The site on this target, a DUF1877 domain-containing protein, poses a problem of mixed chemistry. Its helices and loops set nonpolar side chains beside acidic ones, so a binder must cover greasy surface without stranding charges away from water. The binder was a nanobody, numbered here sequentially along its chain. All structures and binding effects described were computed, not measured.

Target sequence: MTYEYFGAPDRATAARVPPLIDPTDTVERPTNSYVSIVKPETVSAMVLSLLGDTPPDATPPLELVVLHPAHAVMQLPPMLMDVLRNATEEELGAAAFIWSTFPDRRVPRDAYLLYRMLHDWTKFARDLHHAGHQLYCLMHS

Starting nanobody: QVQLQESGGGLVQAGGSLRLSCAASGNPRSFYFMGWYRQAPGKEREFVAAILWDGSAGYADSVKGRFTISRDNAKNTVYLQMNSLKPEDTAVYYCASSLIRYWGQGTQVTVSS

Here is the predicted structure of the unmutated complex.
């Protein structure tokens, strides 16, 4: 299963974003989009744990934006973008390596692949910040 | 004002065991992630084990099955149980929190053949 991450300026705009697999959508999707196999709860929990000094009881939950028959849109915690934007290359390397050692995560177990994923996420977070966007995820039912 | 204090290092023969402790004080948010690293003479510091607040743990391949990390959240203390020690485990062992942001001063572990 894949998850479609994207930026939008507000919840109303995010609620109208169609799935990438919609056969009637011939318009290119927003430039600030990213597809991943890692689910949004896992991204939020691990990044905030490793990079964000965020204990489990202080982690904001994902927020439902809209529920459609075939998919849902969730908003990720705004603090996640701040943590990603400000991570250093040394911190990303350490986080990726440590994340790769946790056996029960549904992610690549290769530290290099995790590092590339985190690096892509930091670039994505910076692009969203420059656009004034918040982070959302489209999830298929 | 995060402070990390390691203890429990020493000299041990190969095949033996040691238990390291790391007592943490200061900002509780900085103790969600706690980890152990080690540095042998002339080598770079390397990851050994990490533990999250919920007890989930990860280990470097070189120590899996021999070392166990645990924590006591009431005491803000993390432990490293080191069994079946080898001369290659000789190093200064460092406690860290907030990934790599805060470090203890280290405790020497020496494994003799």
């Amino acid at each position: 299963m894949t998850y479609e991450y994207f930026g939008a300026p507000d919840r109303a705009t995010a609620a109208r974003v169609p799935p990438l697999i919609d056969p009637t959508d011939t318009v290119e999707r927003p430039t600030n989009s990213y597809v991943s196999i890692v689910k949004p709860e896992t991204v939020s929990a691990m990044v905030l744990s490793l990079l964000g000094d965020t204990p489990p009881d202080a982690t904001p939950p994902l927020e439902l934006v809209v529920l459609h028959p075939a998919h849902a849109v969730m908003q990720l915690p705004p603090m996640l973008m701040d943590v990603l934007r400000n991570a250093t290359e040394e911190e990303l390397g350490a986080a990726a390596f440590i994340w790769s050692t946790f056996p029960d995560r549904r992610v690549p177990r290769d530290a290099y692949l995790l590092y590339r994923m985190l690096h892509d996420w930091t670039k994505f977070a910076r692009d969203l910040h420059h656009a004034g966007h918040q982070l959302y995820c489209l999830m298929h039912s | 004002q995060v402070q990390l204090q390691e203890s429990g290092g020493g000299l041990v023969q190969a095949g033996g065991s040691l238990r390291l402790s790391c007592a943490a004080s200061g900002n509780p948010r900085s103790f969600y992630f706690m980890g152990w690293y080690r540095q042998a003479p002339g080598k770079e510091r390397e990851f050994v084990a990490a533990i999250l607040w919920d007890g989930s743990a990860g280990y470097a391949d070189s120590v899996k099955g021999r070392f166990t990390i645990s924590r006591d959240n009431a005491k803000n203390t993390v432990y490293l149980q080191m069994n079946s020690l080898k001369p290659e485990d000789t190093a200064v062992y460092y406690c860290a929190s907030s990934l790599i942001r805060y470090w203890g001063q280290g405790t020497q572990v020496t494994v003799s053949s």

Each candidate was built on the incumbent, the best design so far, and compared with it. Mutations always refer to the nanobody.

## Candidate 1: G58F and R101H

G58 in CDR2 grazed target T101 and F102, while R101 in CDR3 formed salt bridges with target D53 and E91. After G58F and R101H, predicted affinity was far lower. No reliable pose emerged. Histidine is mostly uncharged and phenylalanine bulky, so either lost ion pairs or crowding could have been responsible.

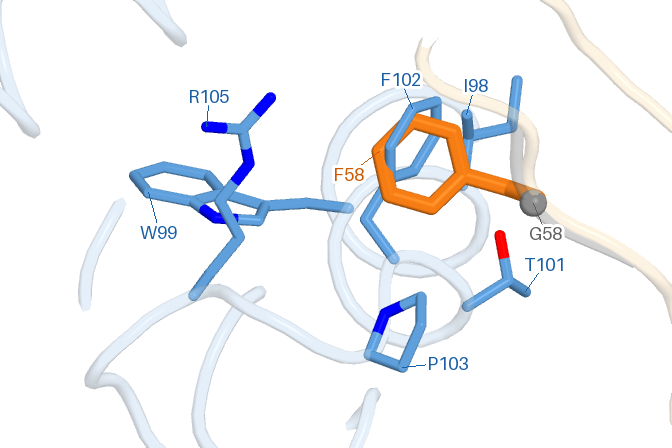
G58F laid onto the earlier pose near target T101 and F102, with the old side chain gray, the new one orange and target residues blue. The close-ups each come from a single predicted structure, whose polar contacts are dashed; a bond that most other predictions lack is treated as absent in the text.

## Candidate 2: S56L and Y59N

In CDR2, S56 lay against target F102, and Y59 brushed target T101. Provided both mutations were present, the modelled hold tightened, making this the incumbent. L56 covered target F102 and P103, plausibly a better nonpolar match than serine, while N59 remained peripheral. Binder Y32, W53 and D54 also gained contacts along target D53 to P56.

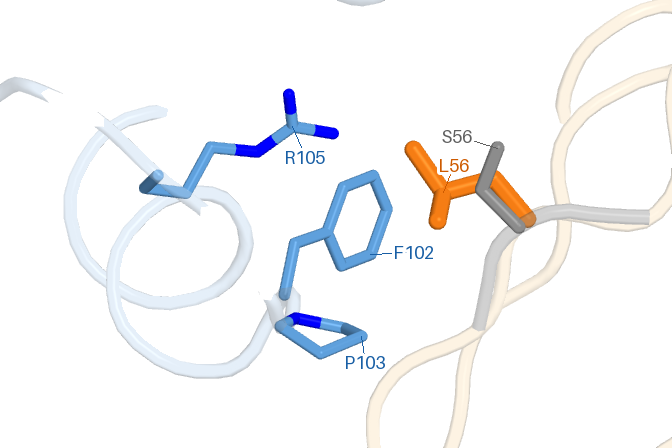
S56L beside target F102 and P103.

## Candidate 3: L56D and L99I

L56 covered target F102 and P103, and L99 in CDR3 rested on target E91, A94 and A95. Predicted engagement by the L56D, L99I variant waned sharply, and its placement was uncertain. Aspartate may have suited the nonpolar patch poorly, or isoleucine's earlier branch may have fitted the helix badly.

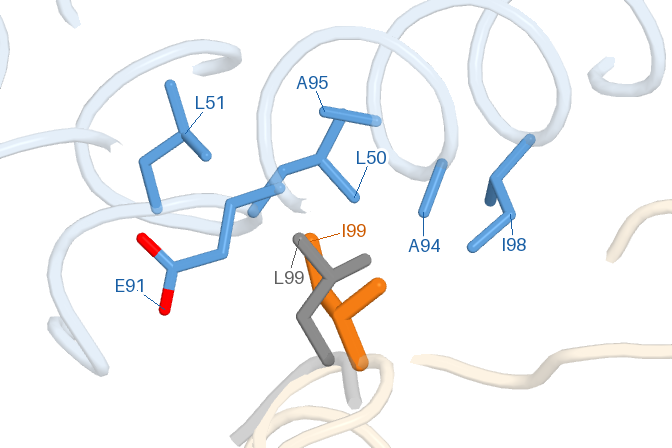
L99I near target E91, A94 and A95.

## Candidate 4: R29T and L52G

R29 in CDR1 hardly reached target D53, whereas L52 in CDR2 pressed on target F102. Engineered into the incumbent, R29T and L52G greatly loosened predicted binding. No dependable complex was found. Removing leucine's cover from the aromatic ring seemed the likelier cause, although it was not isolated.

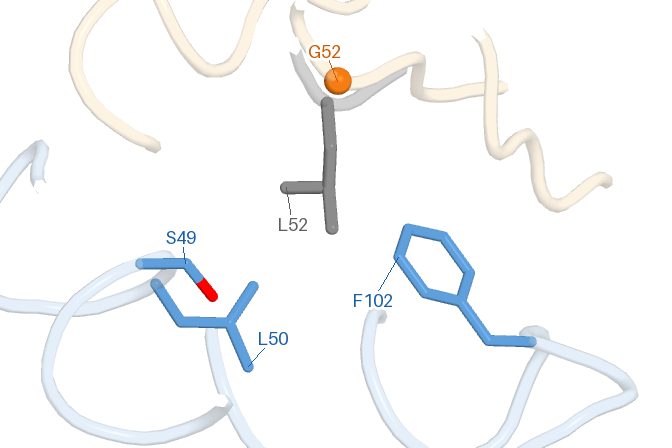
L52G near target S49, L50 and F102.

## Candidate 5: Y32N and N59R

Y32 in CDR1 lay along target D53, T54 and P55, and N59 skimmed target T101. The computed verdict on Y32N with N59R was better, and both were carried forward. N32 still packed against target T54 and P55 and now hydrogen-bonded to the T54 backbone, suggesting that a compact amide suited this loop. R59 stayed marginal.

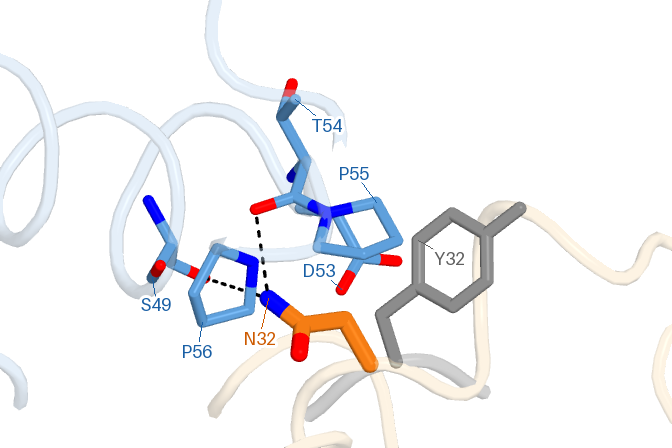
Y32N beside target D53, T54 and P55.

## Candidate 6: F33S, I100V and R101Y

F33 in CDR1 contacted target L50 and I98. In CDR3, I100 met target E90, E91 and A94, and R101 paired with that E91. With these three mutations, predicted binding deteriorated severely, and no pose was trustworthy. Two nonpolar side chains had shrunk and a charge had vanished, so several explanations remained open.

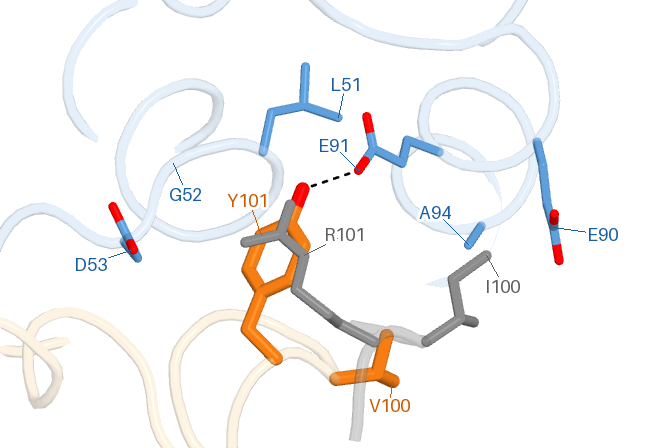
R101Y and I100V near target E90, E91 and A94.

## Candidate 7: R29K, F33W and I100F

R29 skirted target D53 and T54, F33 sat on target L50 and I98, and I100 spanned target E90, E91 and A94. After these substitutions, computed affinity was much lower. K29 reached target P55 and W33 kept its partners, but F100 retained only target A94. Binder S98 lost its hydrogen bond to target D53, and L99 left target A94, suggesting that the larger rings displaced CDR3.

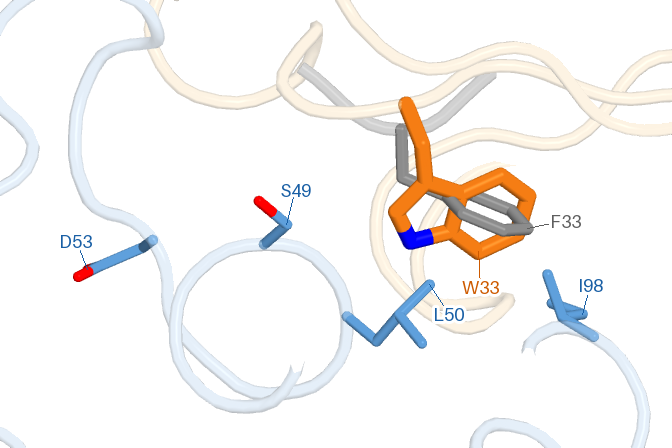
F33W near target L50 and I98.

## Candidate 8: F33L, L56S and R59Y

F33 touched target L50 and I98, L56 covered target F102 and P103, and R59 grazed target T101. With all three replaced, the predicted hold stayed about the same, and the incumbent remained. L33 kept only target L50, S56 scarcely met target F102, and Y59 stayed peripheral. Binder A50 gained target I98, but the contacts did not fully explain this tolerance.

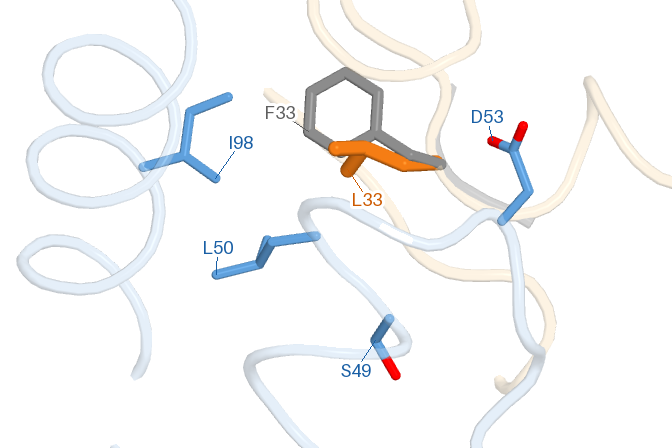
F33L near target L50 and I98.

## Candidate 9: W53Y and R59N

W53 in CDR2 lightly touched target P56 and D57, as R59 did target T101. Modelled engagement by this variant persisted essentially unchanged, so it was not adopted. Y53 had no stable partner and N59 remained marginal, while binder N32 and S98 gained contacts with target D53. Neither old side chain appeared to contribute much.

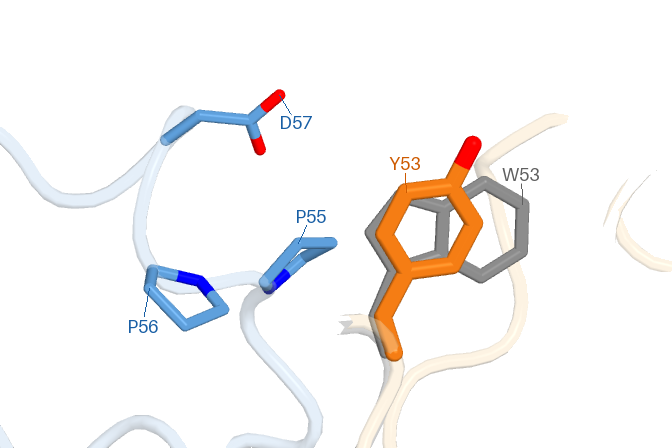
W53Y near target P56 and D57.

## Candidate 10: F31G and R59N

F31 in CDR1 made no lasting contact, and R59 only brushed target T101. Introduced into the incumbent, F31G and R59N roughly preserved predicted binding and were not retained. G31 grazed target D53, binder N32 and S98 gained contacts there, and R29 formed a salt bridge with target D57. Added contacts thus did not guarantee improvement.

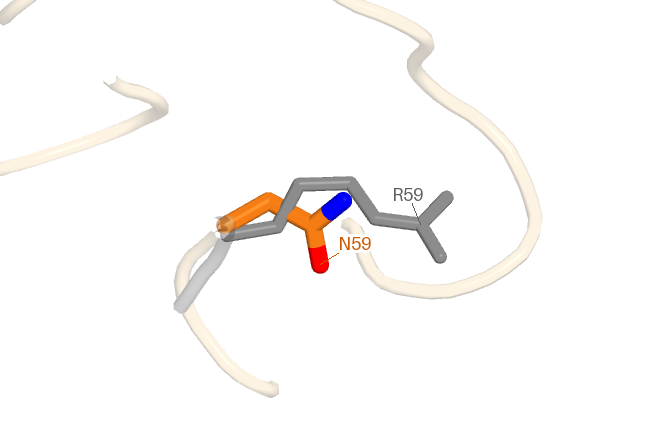
R59N, with no target residue close enough to be drawn.

## Candidate 11: R29K, F31G and W53Y

R29 skirted target D53 and T54, F31 had no steady partner, and W53 skimmed target P56 and D57. The computed call was better, and the triple mutant became the incumbent. K29 had no stable contact, G31 grazed target D53 and P55, and Y53 packed against target P56. Binder N32 traded target P55 for S49 and added a hydrogen bond from its backbone to target D53.

F31G and W53Y had each been neutral alongside R59N. Here the smaller residues perhaps let the loops settle together, but no single mutation could be credited.

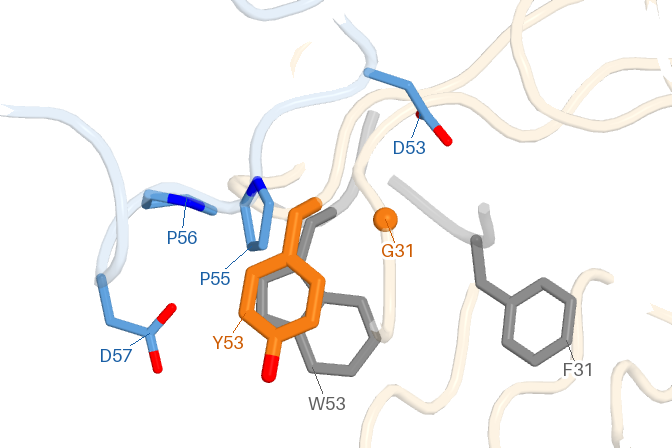
W53Y and F31G near target D53, P55 and P56.

## Candidate 12: L52R and L56E

L52 contacted target S49 and F102, and L56 covered target F102 and P103. With L52R and L56E, modelled binding fell far below the incumbent's. E56 kept its partners, but R52 moved to target P56, which binder Y53 lost. The backbone hydrogen bond from binder F33 to target D53 also disappeared. Charges around the aromatic ring probably disturbed the fit.

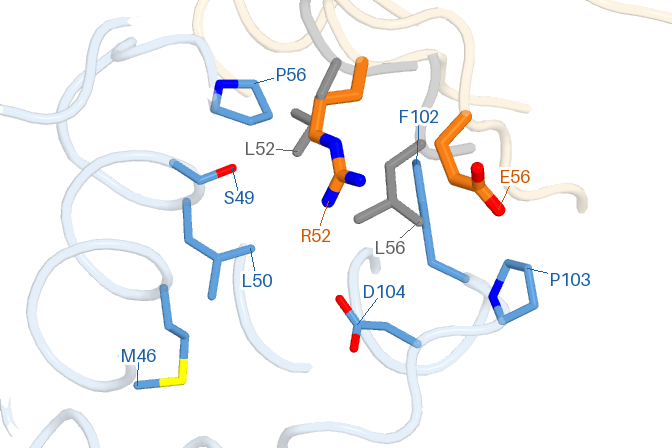
L52R and L56E near target S49, P56, F102 and P103.

## Candidate 13: N32R and L52Y

N32 hydrogen-bonded to target D53 and T54, and L52 lay against target S49 and F102. After N32R and L52Y, expected affinity was far lower, with no convincing pose. Long arginine may have disrupted the short-range hydrogen bonds, or tyrosine may have overfilled leucine's space.

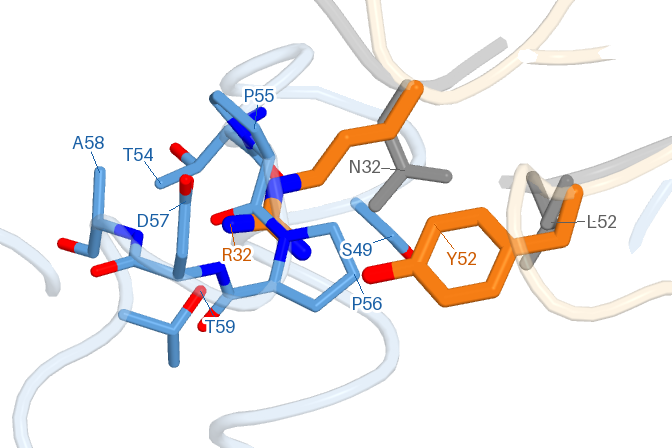
N32R and L52Y laid onto the earlier pose near target S49, T54 and P56.

## Candidate 14: Y53Q and R101V

Y53 rested on target P56, and R101 paired with target E91. With both mutations present, the predicted hold loosened greatly, and the binder could not be placed reliably. Valine cannot form a salt bridge, a plausible cause, though loss of the ring against proline may also have mattered.

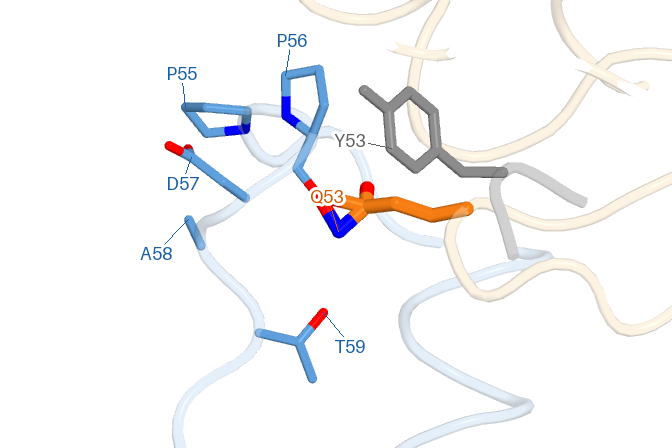
Y53Q near target P55, P56 and D57.

## Candidate 15: Y53V, G58V and R59K

Y53 met target P56, G58 grazed target T101 and F102, and R59 brushed target T101. Computed engagement by this variant waned steeply, leaving the pose unresolved. Both candidates that replaced G58 had fared badly, hinting at limited room or a backbone needing glycine, but neither isolated the change.

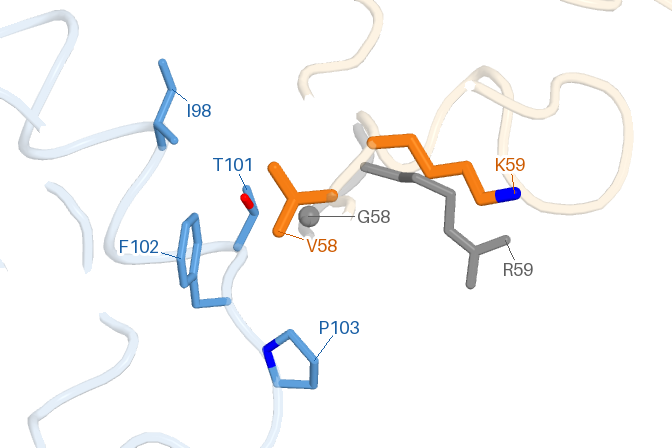
G58V and R59K near target T101 and F102.

## Candidate 16: G31F and L56E

G31 lay just within reach of target D53 and P55, and L56 covered target F102 and P103. Built into the incumbent, G31F and L56E loosened predicted binding. F31 found no steady partner, while E56 kept target F102 and exchanged P103 for a salt bridge with target R105. Binder N32 and F33 each lost a backbone hydrogen bond to target D53, a cost the new ion pair apparently did not repay.

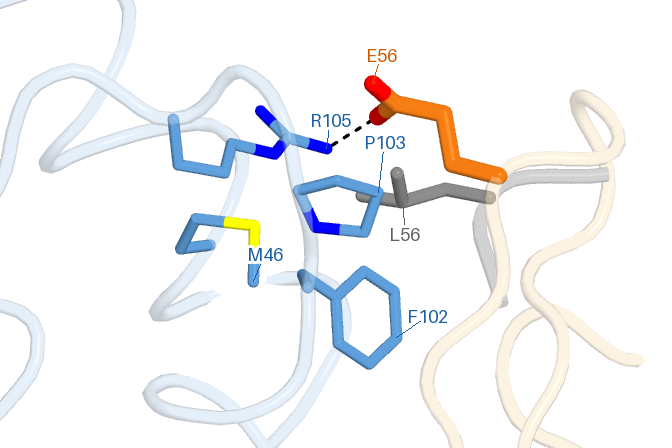
L56E near target F102, P103 and R105.

## Candidate 17: L56F and R101L

L56 sat on target F102 and P103, and R101 paired with target E91. The computed verdict on L56F with R101L was far worse. F56 extended its packing to target M46, but L101 had no stable partner, and binder N32 and F33 lost hydrogen bonds to target D53. Extra nonpolar contact apparently could not offset these polar losses.

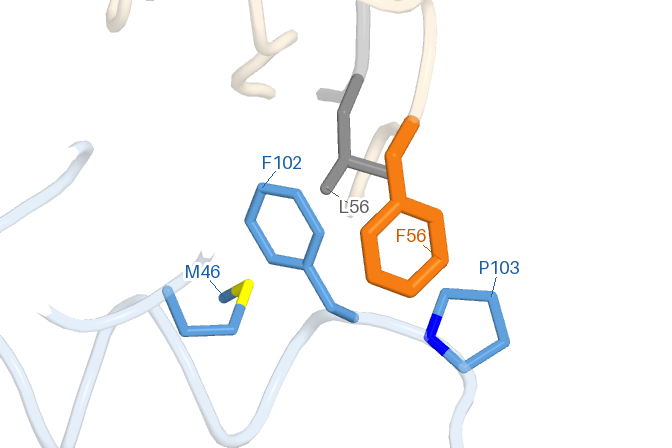
L56F near target M46, F102 and P103.

## What the target wants

Candidate 11 was the best overall, carrying R29K, F31G, Y32N, W53Y, S56L and Y59R. Its interface was confidently modelled, and its predicted binding far exceeded that of the start.

Final nanobody: QVQLQESGGGLVQAGGSLRLSCAASGNPKSGNFMGWYRQAPGKEREFVAAILYDGLAGRADSVKGRFTISRDNAKNTVYLQMNSLKPEDTAVYYCASSLIRYWGQGTQVTVSS

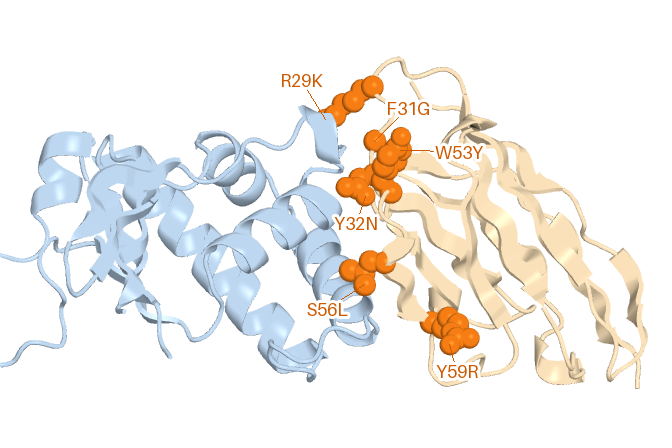
The final complex, with the target pale blue, the binder pale orange and side chains differing from the start as orange spheres.

The predictions favored nonpolar cover for the hydrophobic surface: binder F33 on target L50 and I98, framework F47 on target F97 and I98, and leucines at binder 52 and 56 around target F102. Binder L99 and I100 lay along the target helix from E90 to A95.

The target loop at D53 and T54 favored close hydrogen bonding, supplied by binder N32, S98 and the F33 backbone, with glycine at 31 and Y53 against target P56. Target E91 favored a positive partner, since every candidate lacking R101 fared far worse. Binder position 59 was permissive, and 33 and 56 accepted leucine and serine in combination.

The predictions argued against removing R101, acidic residues at 56, replacing L52 or G58, and larger rings at 33 and 100 together. Because mutations always came in groups, these remained inferences about individual positions.